Shaping a minibinder for a Suillineae DRBM domain-containing protein

The surface this binder covers is mostly a stretch of beta strands, together with nearby loops and part of a helix. It belongs to a DRBM domain-containing protein from Suillineae, and the sequence shown may be just one domain of it. The binder is a helical miniprotein of 94 residues.

Target sequence: MLIFSLIDQRMQLNNYLQRRFRSTRDVQLVESATGPAHAQWWTVVVFFRHIEYGRGVGLTKSSATELACQMALQALMQPGAGH

Starting binder: MSEVERTRRRLEERASPADREDARRFLEEARELTRRLLESGDPSVAGAQRVMLAILESLQRVPFRDPEFRLVIRARAWELLDRAFEELRERAAR

In silico complex, binder last:
Amino acid sequence: MLIFSLIDQRMQLNNYLQRRFRSTRDVQLVESATGPAHAQWWTVVVFFRHIEYGRGVGLTKSSATELACQMALQALMQPGAGH
Amino acid sequence: MSEVERTRRRLEERASPADREDARRFLEEARELTRRLLESGDPSVAGAQRVMLAILESLQRVPFRDPEFRLVIRARAWELLDRAFEELRERAAR
Repeated sequence: MLIFSLIDQRMQLNNYLQRRFRSTRDVQLVESATGPAHAQWWTVVVFFRHIEYGRGVGLTKSSATELACQMALQALMQPGAGH
Repeated sequence: MSEVERTRRRLEERASPADREDARRFLEEARELTRRLLESGDPSVAGAQRVMLAILESLQRVPFRDPEFRLVIRARAWELLDRAFEELRERAAR
């Protein structure tokens, strides 16, 4: 069975950080549910070395996390990022 | 949170005049996008996500010289979006 994991952006981010910075210890995810009790949504923010690199909003923690990590990965792959 | 705030201030202080001016123009556009969302009355996550993507598209066109300053300015734009979206959600709950 082939498992298609193109959306596993948290794993891809961690792999990139290991390759480029030899550590993932400088990454922090901050997760929160916001909105009224019957209409909550999730916000996930990815910080690397105290700078916000990604942010995702979604109806589930998982979908917000994937978006935040995808955004962070794209930003960290830019030249000069992550000093 | 104190270290995040300190880092943001440092990056803003080191920004060149050209990057500061480009940030000002971009943030004016981000304010307009979030104002349109607030005026739309649409409290959906999909609506907020569409505005988020529009902000990202606008930001990609800005030739910032400091890539970390770009991220600080993006965070400022997200703060505008968060405020507008929270207001929409509060209105819908009333």

Every structure here is predicted, and every outcome is computed from its interface rather than measured.

At the start, binder helix 1 rests against target Phe47, His50 and Ile51, while helix 3 hydrogen-bonds to the backbone of target Val57. Helix 4 runs from target Ile51 and Tyr53, past Met71 and Arg55, to Trp41. Each step changes the incumbent, meaning the best binder so far, and is judged against it.

1. Problem: What does E79D do, shortening an acidic side chain on helix 4 by one carbon? Solution: The modelled interface improves greatly. Binder Glu79 has no stable partner, whereas Asp79 forms a salt bridge with target Arg55. The shorter, less flexible side chain probably holds its charge where the arginine can meet it. Binder Glu68 loses a hydrogen bond to target Tyr53, but this variant still becomes the incumbent.

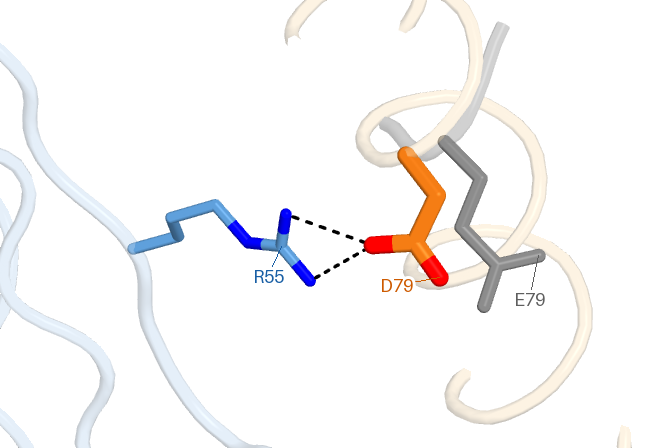
E79D beside target Arg55, with the old side chain in gray, the new one in orange and the target in blue. In every panel, a dashed line is a polar contact in that particular model; the text goes by what most predictions agree on, which may be fewer bonds.

2. Problem: How does D79N fare, turning that acid into an amide of similar shape? Solution: Predicted binding is sharply reduced. Asn79 still reaches target Arg55, but through a hydrogen bond instead of a salt bridge. Since size hardly differs, the negative charge appears to be what matters. Asp79 stays.

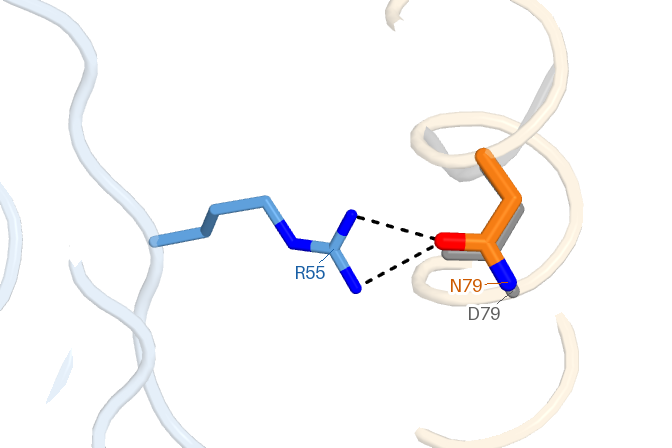
D79N shown with target Arg55.

3. Problem: What follows from V45N/A93Y, with an amide on helix 3 and an aromatic ring at the end of helix 4? Solution: The predicted effect is strongly negative. Binder Val45 lies against target Val57, Gly58 and Leu59, while Asn45 contacts Trp41 instead. Tyr93 touches target Pro36, as the alanine does. Binder Gln49 loses its hydrogen bond to target Val57, although Glu68 regains its bond to Tyr53. Lost nonpolar packing is a plausible cause, but the two changes are not separated. Neither is kept.

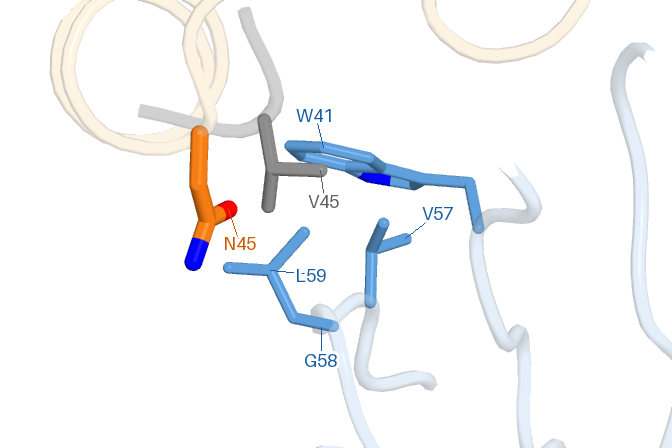
V45N among target Trp41, Val57, Gly58 and Leu59.

4. Problem: What happens when D79G removes a helix 4 side chain altogether? Solution: Predicted affinity is much lower. Gly79 makes no lasting contact, so the salt bridge from this position to target Arg55 disappears. Glycine also tends to destabilize helices, which may add to the cost. The incumbent stands.

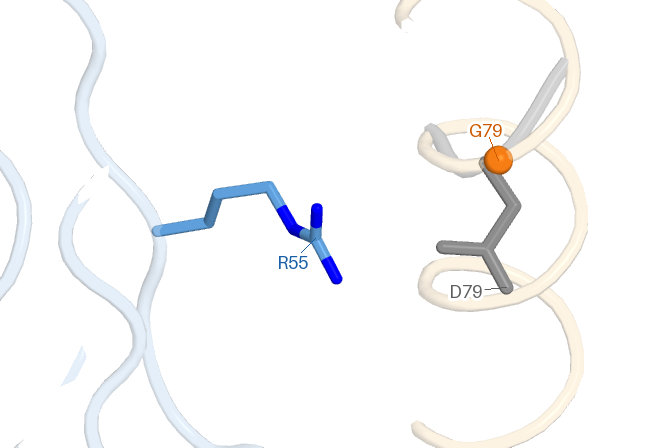
The site of D79G next to target Arg55.

5. Problem: And D79W, which puts a large aromatic group in the same place? Solution: The modelled interface deteriorates severely. For all its surface area, Trp79 finds no consistent partner to replace the bridge to target Arg55. Bulk seems no substitute for a well-placed charge, and Asp79 is retained.

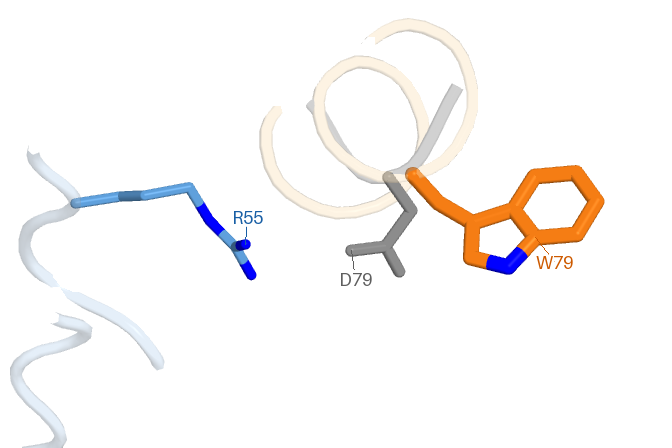
D79W alongside target Arg55.

6. Problem: How does R74Y turn out, exchanging a flexible, basic residue on helix 4 for an aromatic one? Solution: Predicted binding is greatly reduced. Binder Arg74 hydrogen-bonds to the backbone of target Tyr53 and leans on Met71. The tyrosine variant cannot be placed reliably on the target, so its contacts are unknown. A rigid ring may be unable to do both of arginine's jobs. Arg74 remains.

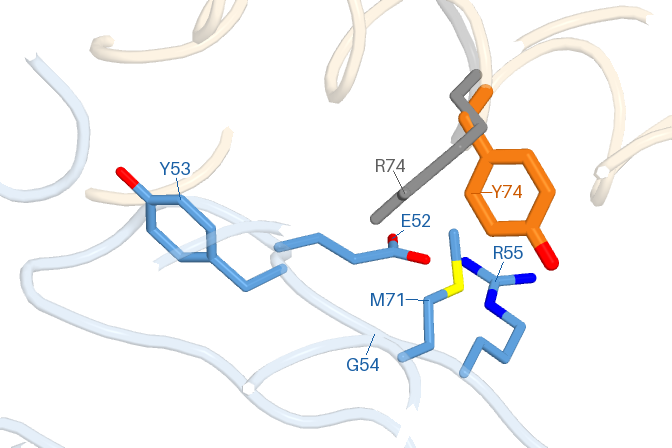
R74Y with target Glu52, Tyr53, Gly54, Arg55 and Met71.

7. Problem: What comes of E28A/E86A, trimming glutamates on helices 2 and 4 to alanine? Solution: The predicted effect is positive. Binder position 28 has no persistent target contact in either form, and position 86 rests on target Trp41 in both, so the contacts do not explain the gain. Alanine's preference for helices could contribute, but neither change can be credited alone. Both enter the incumbent.

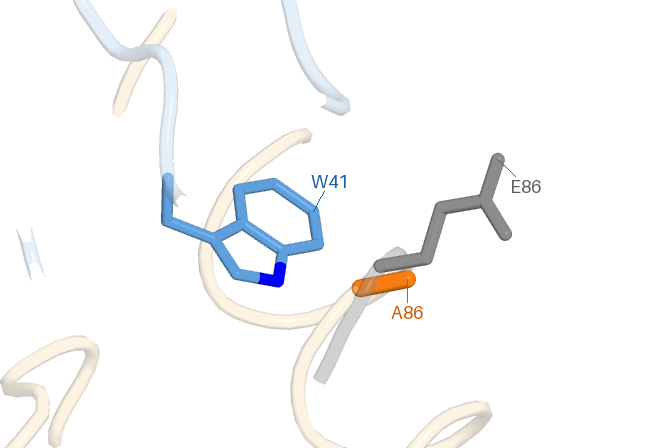
E86A beside target Trp41.

8. Problem: What is the effect of W78F, a smaller aromatic side chain in the middle of helix 4? Solution: Predicted affinity is higher. Both rings pack against target Arg55 and Met71. With the same partners before and after, the reason is uncertain, though phenylalanine may fit more easily between those long side chains. Phe78 is carried forward.

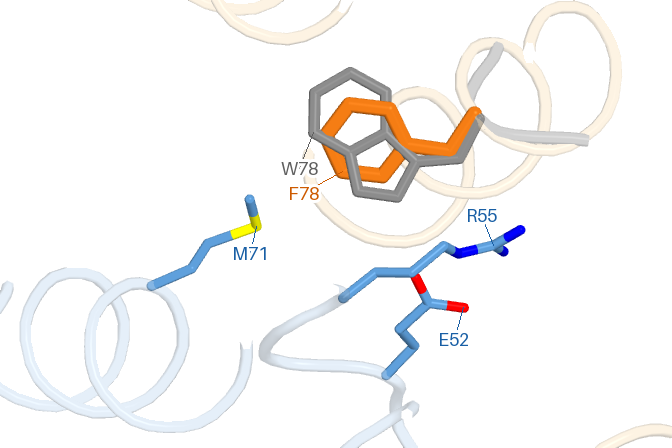
W78F near target Glu52, Arg55 and Met71.

9. Problem: Where does M52Q lead, making a helix 3 residue polar at similar length? Solution: Predicted binding is essentially unchanged. Binder Met52 sits against target Arg55 and Met71, whereas Gln52 hydrogen-bonds to the Arg55 backbone. The new bond may roughly repay the lost packing. The incumbent keeps Met52.

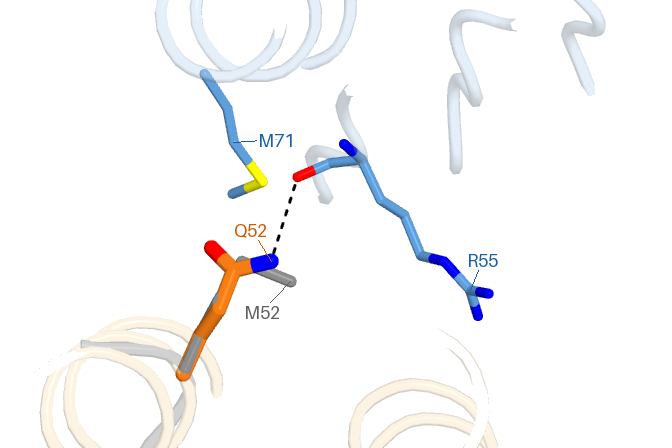
M52Q shown with target Arg55 and Met71.

10. Problem: What results from E68W/D79Y, replacing two helix 4 acids with aromatics? Solution: The modelled interface deteriorates sharply. Trp68 keeps the glutamate's contact with target Ile51 and adds Gly80 and His83, but Tyr79 has no settled partner, and the binder shifts on the target. Losing the bridge to target Arg55 is the likely cause, given steps 2, 4 and 5, although Trp68 is not tested alone. Both changes are dropped.

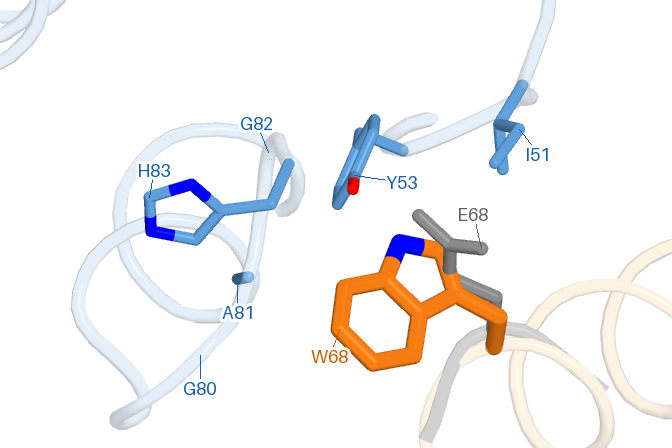
E68W with target Ile51, Tyr53 and the stretch from Gly80 to His83.

11. Problem: How does Q49N/M52Q compare, altering neighbouring turns of helix 3? Solution: The predicted effect is about neutral. Binder Gln49 bonds to the backbone of target Val57, while Asn49 only grazes Val57 and Leu67. Gln52 again trades packing for a bond to the target Arg55 backbone, and the backbone of binder Ala75 gains a hydrogen bond to Arg55. These exchanges may balance, or each may matter little. The incumbent holds.

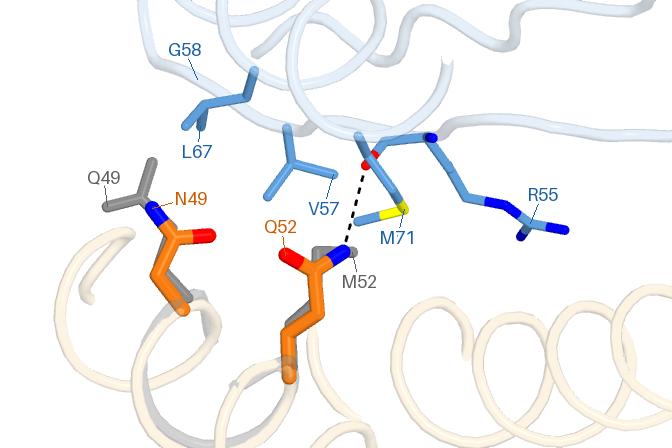
Q49N/M52Q facing target Arg55, Val57, Gly58, Leu67 and Met71.

12. Problem: What does D82E bring, lengthening an acid on helix 4? Solution: Predicted affinity stays about level. Glu82 preserves the salt bridge to target Arg55, contacts Trp41 and Thr43, and hydrogen-bonds to Thr43. Elsewhere, binder Met52 reaches target Val57 and the binder's Ala75 backbone bonds to Arg55, while binder Ala86 leaves Trp41. Added contacts need not make a better design, and Asp82 stays.

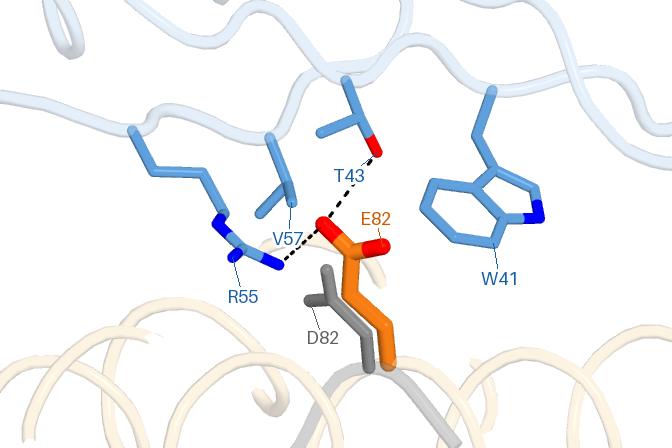
D82E among target Trp41, Thr43, Arg55 and Val57.

13. Problem: What happens when E3Q removes a charge near the start of helix 1? Solution: The modelled interface is much the same. Glutamate and glutamine both lie against target His50, which suggests that this contact does not depend on charge. The change is not adopted.

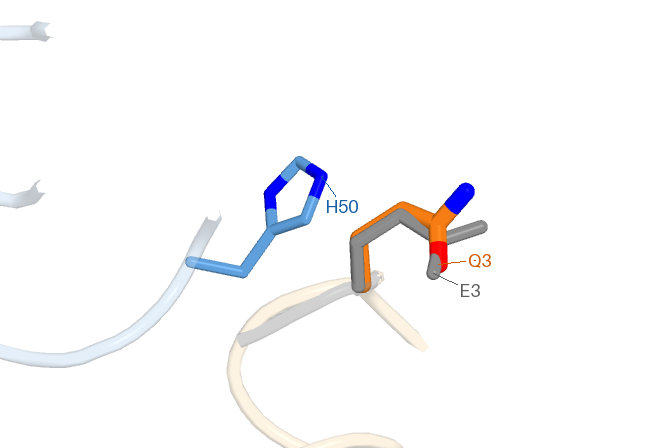
E3Q next to target His50.

14. Problem: How does V45P fare, introducing proline into helix 3? Solution: Predicted binding is reduced. Pro45 keeps target Leu59 and picks up Trp41, but gives up the valine's contacts with Val57 and Gly58. Binder Ala86 also loses touch with Trp41. Together with step 3, this suggests that position 45 is more useful covering the Val57 strand than meeting Trp41. Val45 remains.

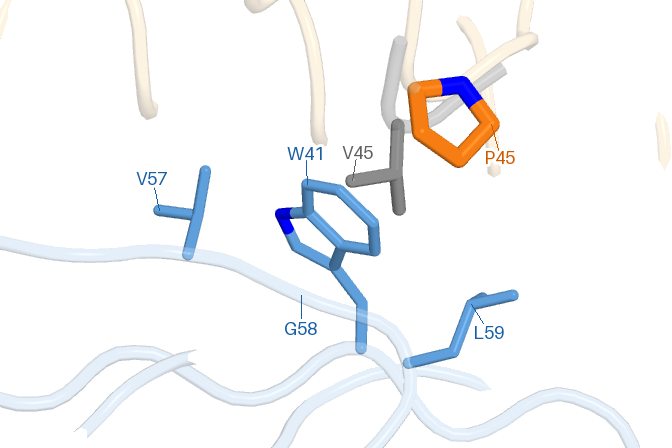
V45P with target Trp41, Val57, Gly58 and Leu59.

15. Problem: What follows from A75N, a larger, polar residue on helix 4? Solution: Predicted affinity barely moves. Asn75 rests on target Glu52, as alanine does, and adds a hydrogen bond to its backbone. Binder Arg74 gains one there too. Polar groups must give up water to form such bonds, which may cancel the benefit. Ala75 is retained.

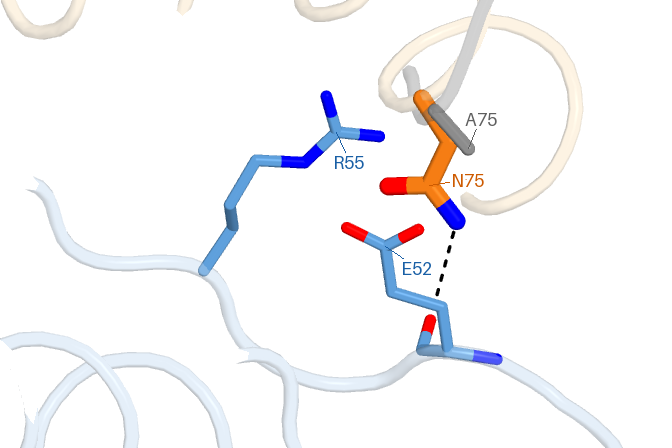
A75N near target Glu52 and Arg55.

16. Problem: What comes of M52T/F78E, with threonine on helix 3 and an acid on helix 4? Solution: The predicted effect is negative. Binder Met52 and Phe78 both cover target Arg55 and Met71. Thr52 has no regular contact, and Glu78 touches only Arg55, without a salt bridge. Binder Gln49 also loses its bond to target Val57. Stripping nonpolar cover from Met71 probably hurts, though the blame cannot be divided. The incumbent stands.

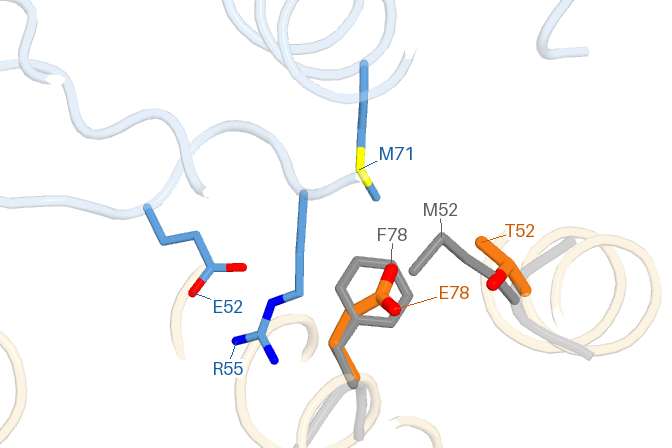
M52T/F78E beside target Glu52, Arg55 and Met71.

17. Problem: What does Q49N do on its own, shortening an amide on helix 3? Solution: Predicted binding is practically unchanged. The hydrogen bond to the target Val57 backbone goes, and Asn49 merely brushes Val57 and Leu67. That bond therefore seems dispensable, and its loss is unlikely to explain steps 3 and 16. Gln49 stays.

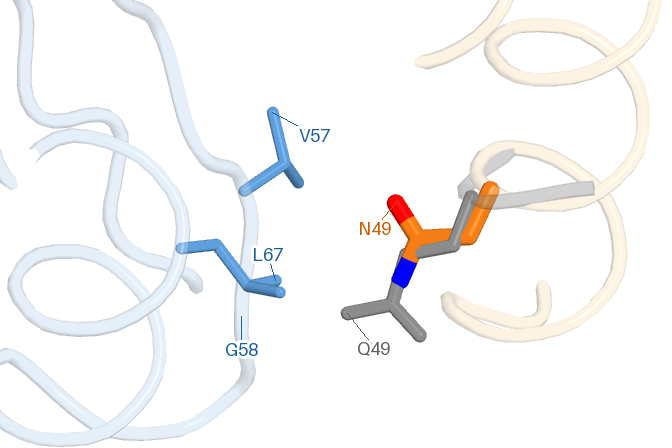
Q49N shown with target Val57, Gly58 and Leu67.

18. Problem: How does D82S turn out, swapping a helix 4 acid for a small hydroxyl side chain? Solution: The predicted effect is close to neutral. Ser82 replaces the salt bridge to target Arg55 with a hydrogen bond, and binder Met52 gains contact with target Val57. A similar trade is very costly at position 79, so two bridges to one arginine appear to differ widely in value. Asp82 is kept.

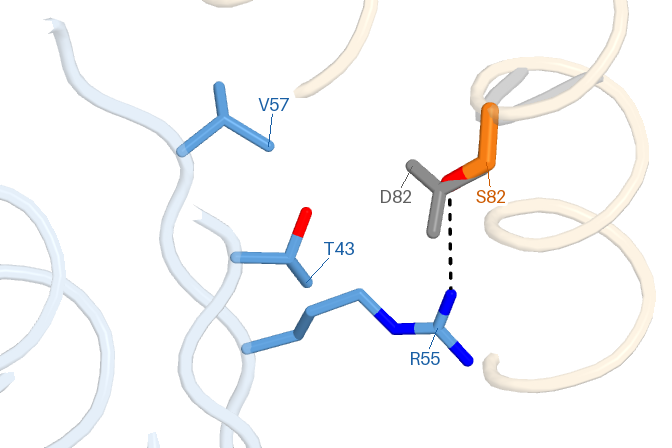
D82S alongside target Thr43, Arg55 and Val57.

The best design overall is the incumbent from step 8, carrying E28A/W78F/E79D/E86A. It ranks far above the start, and its interface is predicted with confidence.

Final binder: MSEVERTRRRLEERASPADREDARRFLAEARELTRRLLESGDPSVAGAQRVMLAILESLQRVPFRDPEFRLVIRARAFDLLDRAFAELRERAAR

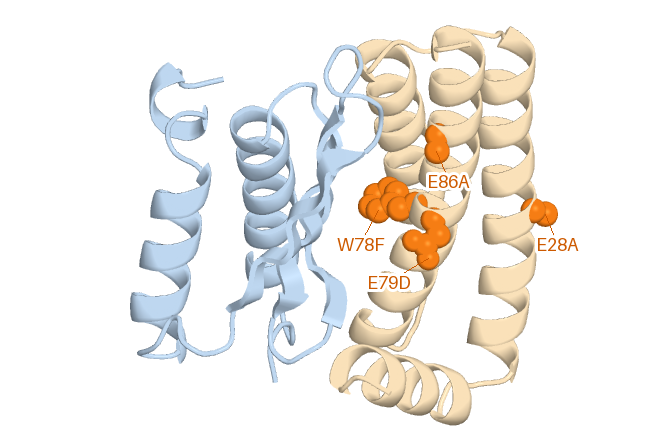
The whole final complex, with the target in pale blue, the binder in pale orange and side chains that differ from the start as orange spheres.

What does this target want from a binder? The predictions favor a helix laid along its strands, with aspartate at binder position 79 pairing with target Arg55, and arginine at 74 engaging the target's Tyr53 backbone and Met71. Around these they favor nonpolar packing: phenylalanine over tryptophan at 78, against target Arg55 and Met71, and valine at 45, against target Val57, Gly58 and Leu59. Alanines at 28 and 86 are favored as a pair.

Binder Val4, Thr7, Leu11 and Leu71 cover the patch around target Ile51, and binder Phe85 and Arg89 meet target Trp41, but their preferences are untested. Binder positions 3, 49, 52, 75 and 82 tolerate the polar replacements tried singly, with no predicted gain from extra hydrogen bonds. The predictions argue against a longer acid or an uncharged residue at 79, tyrosine at 74 and proline at 45. With less certainty, because they come in paired changes, they also disfavor asparagine at 45 and making 52 and 78 polar together.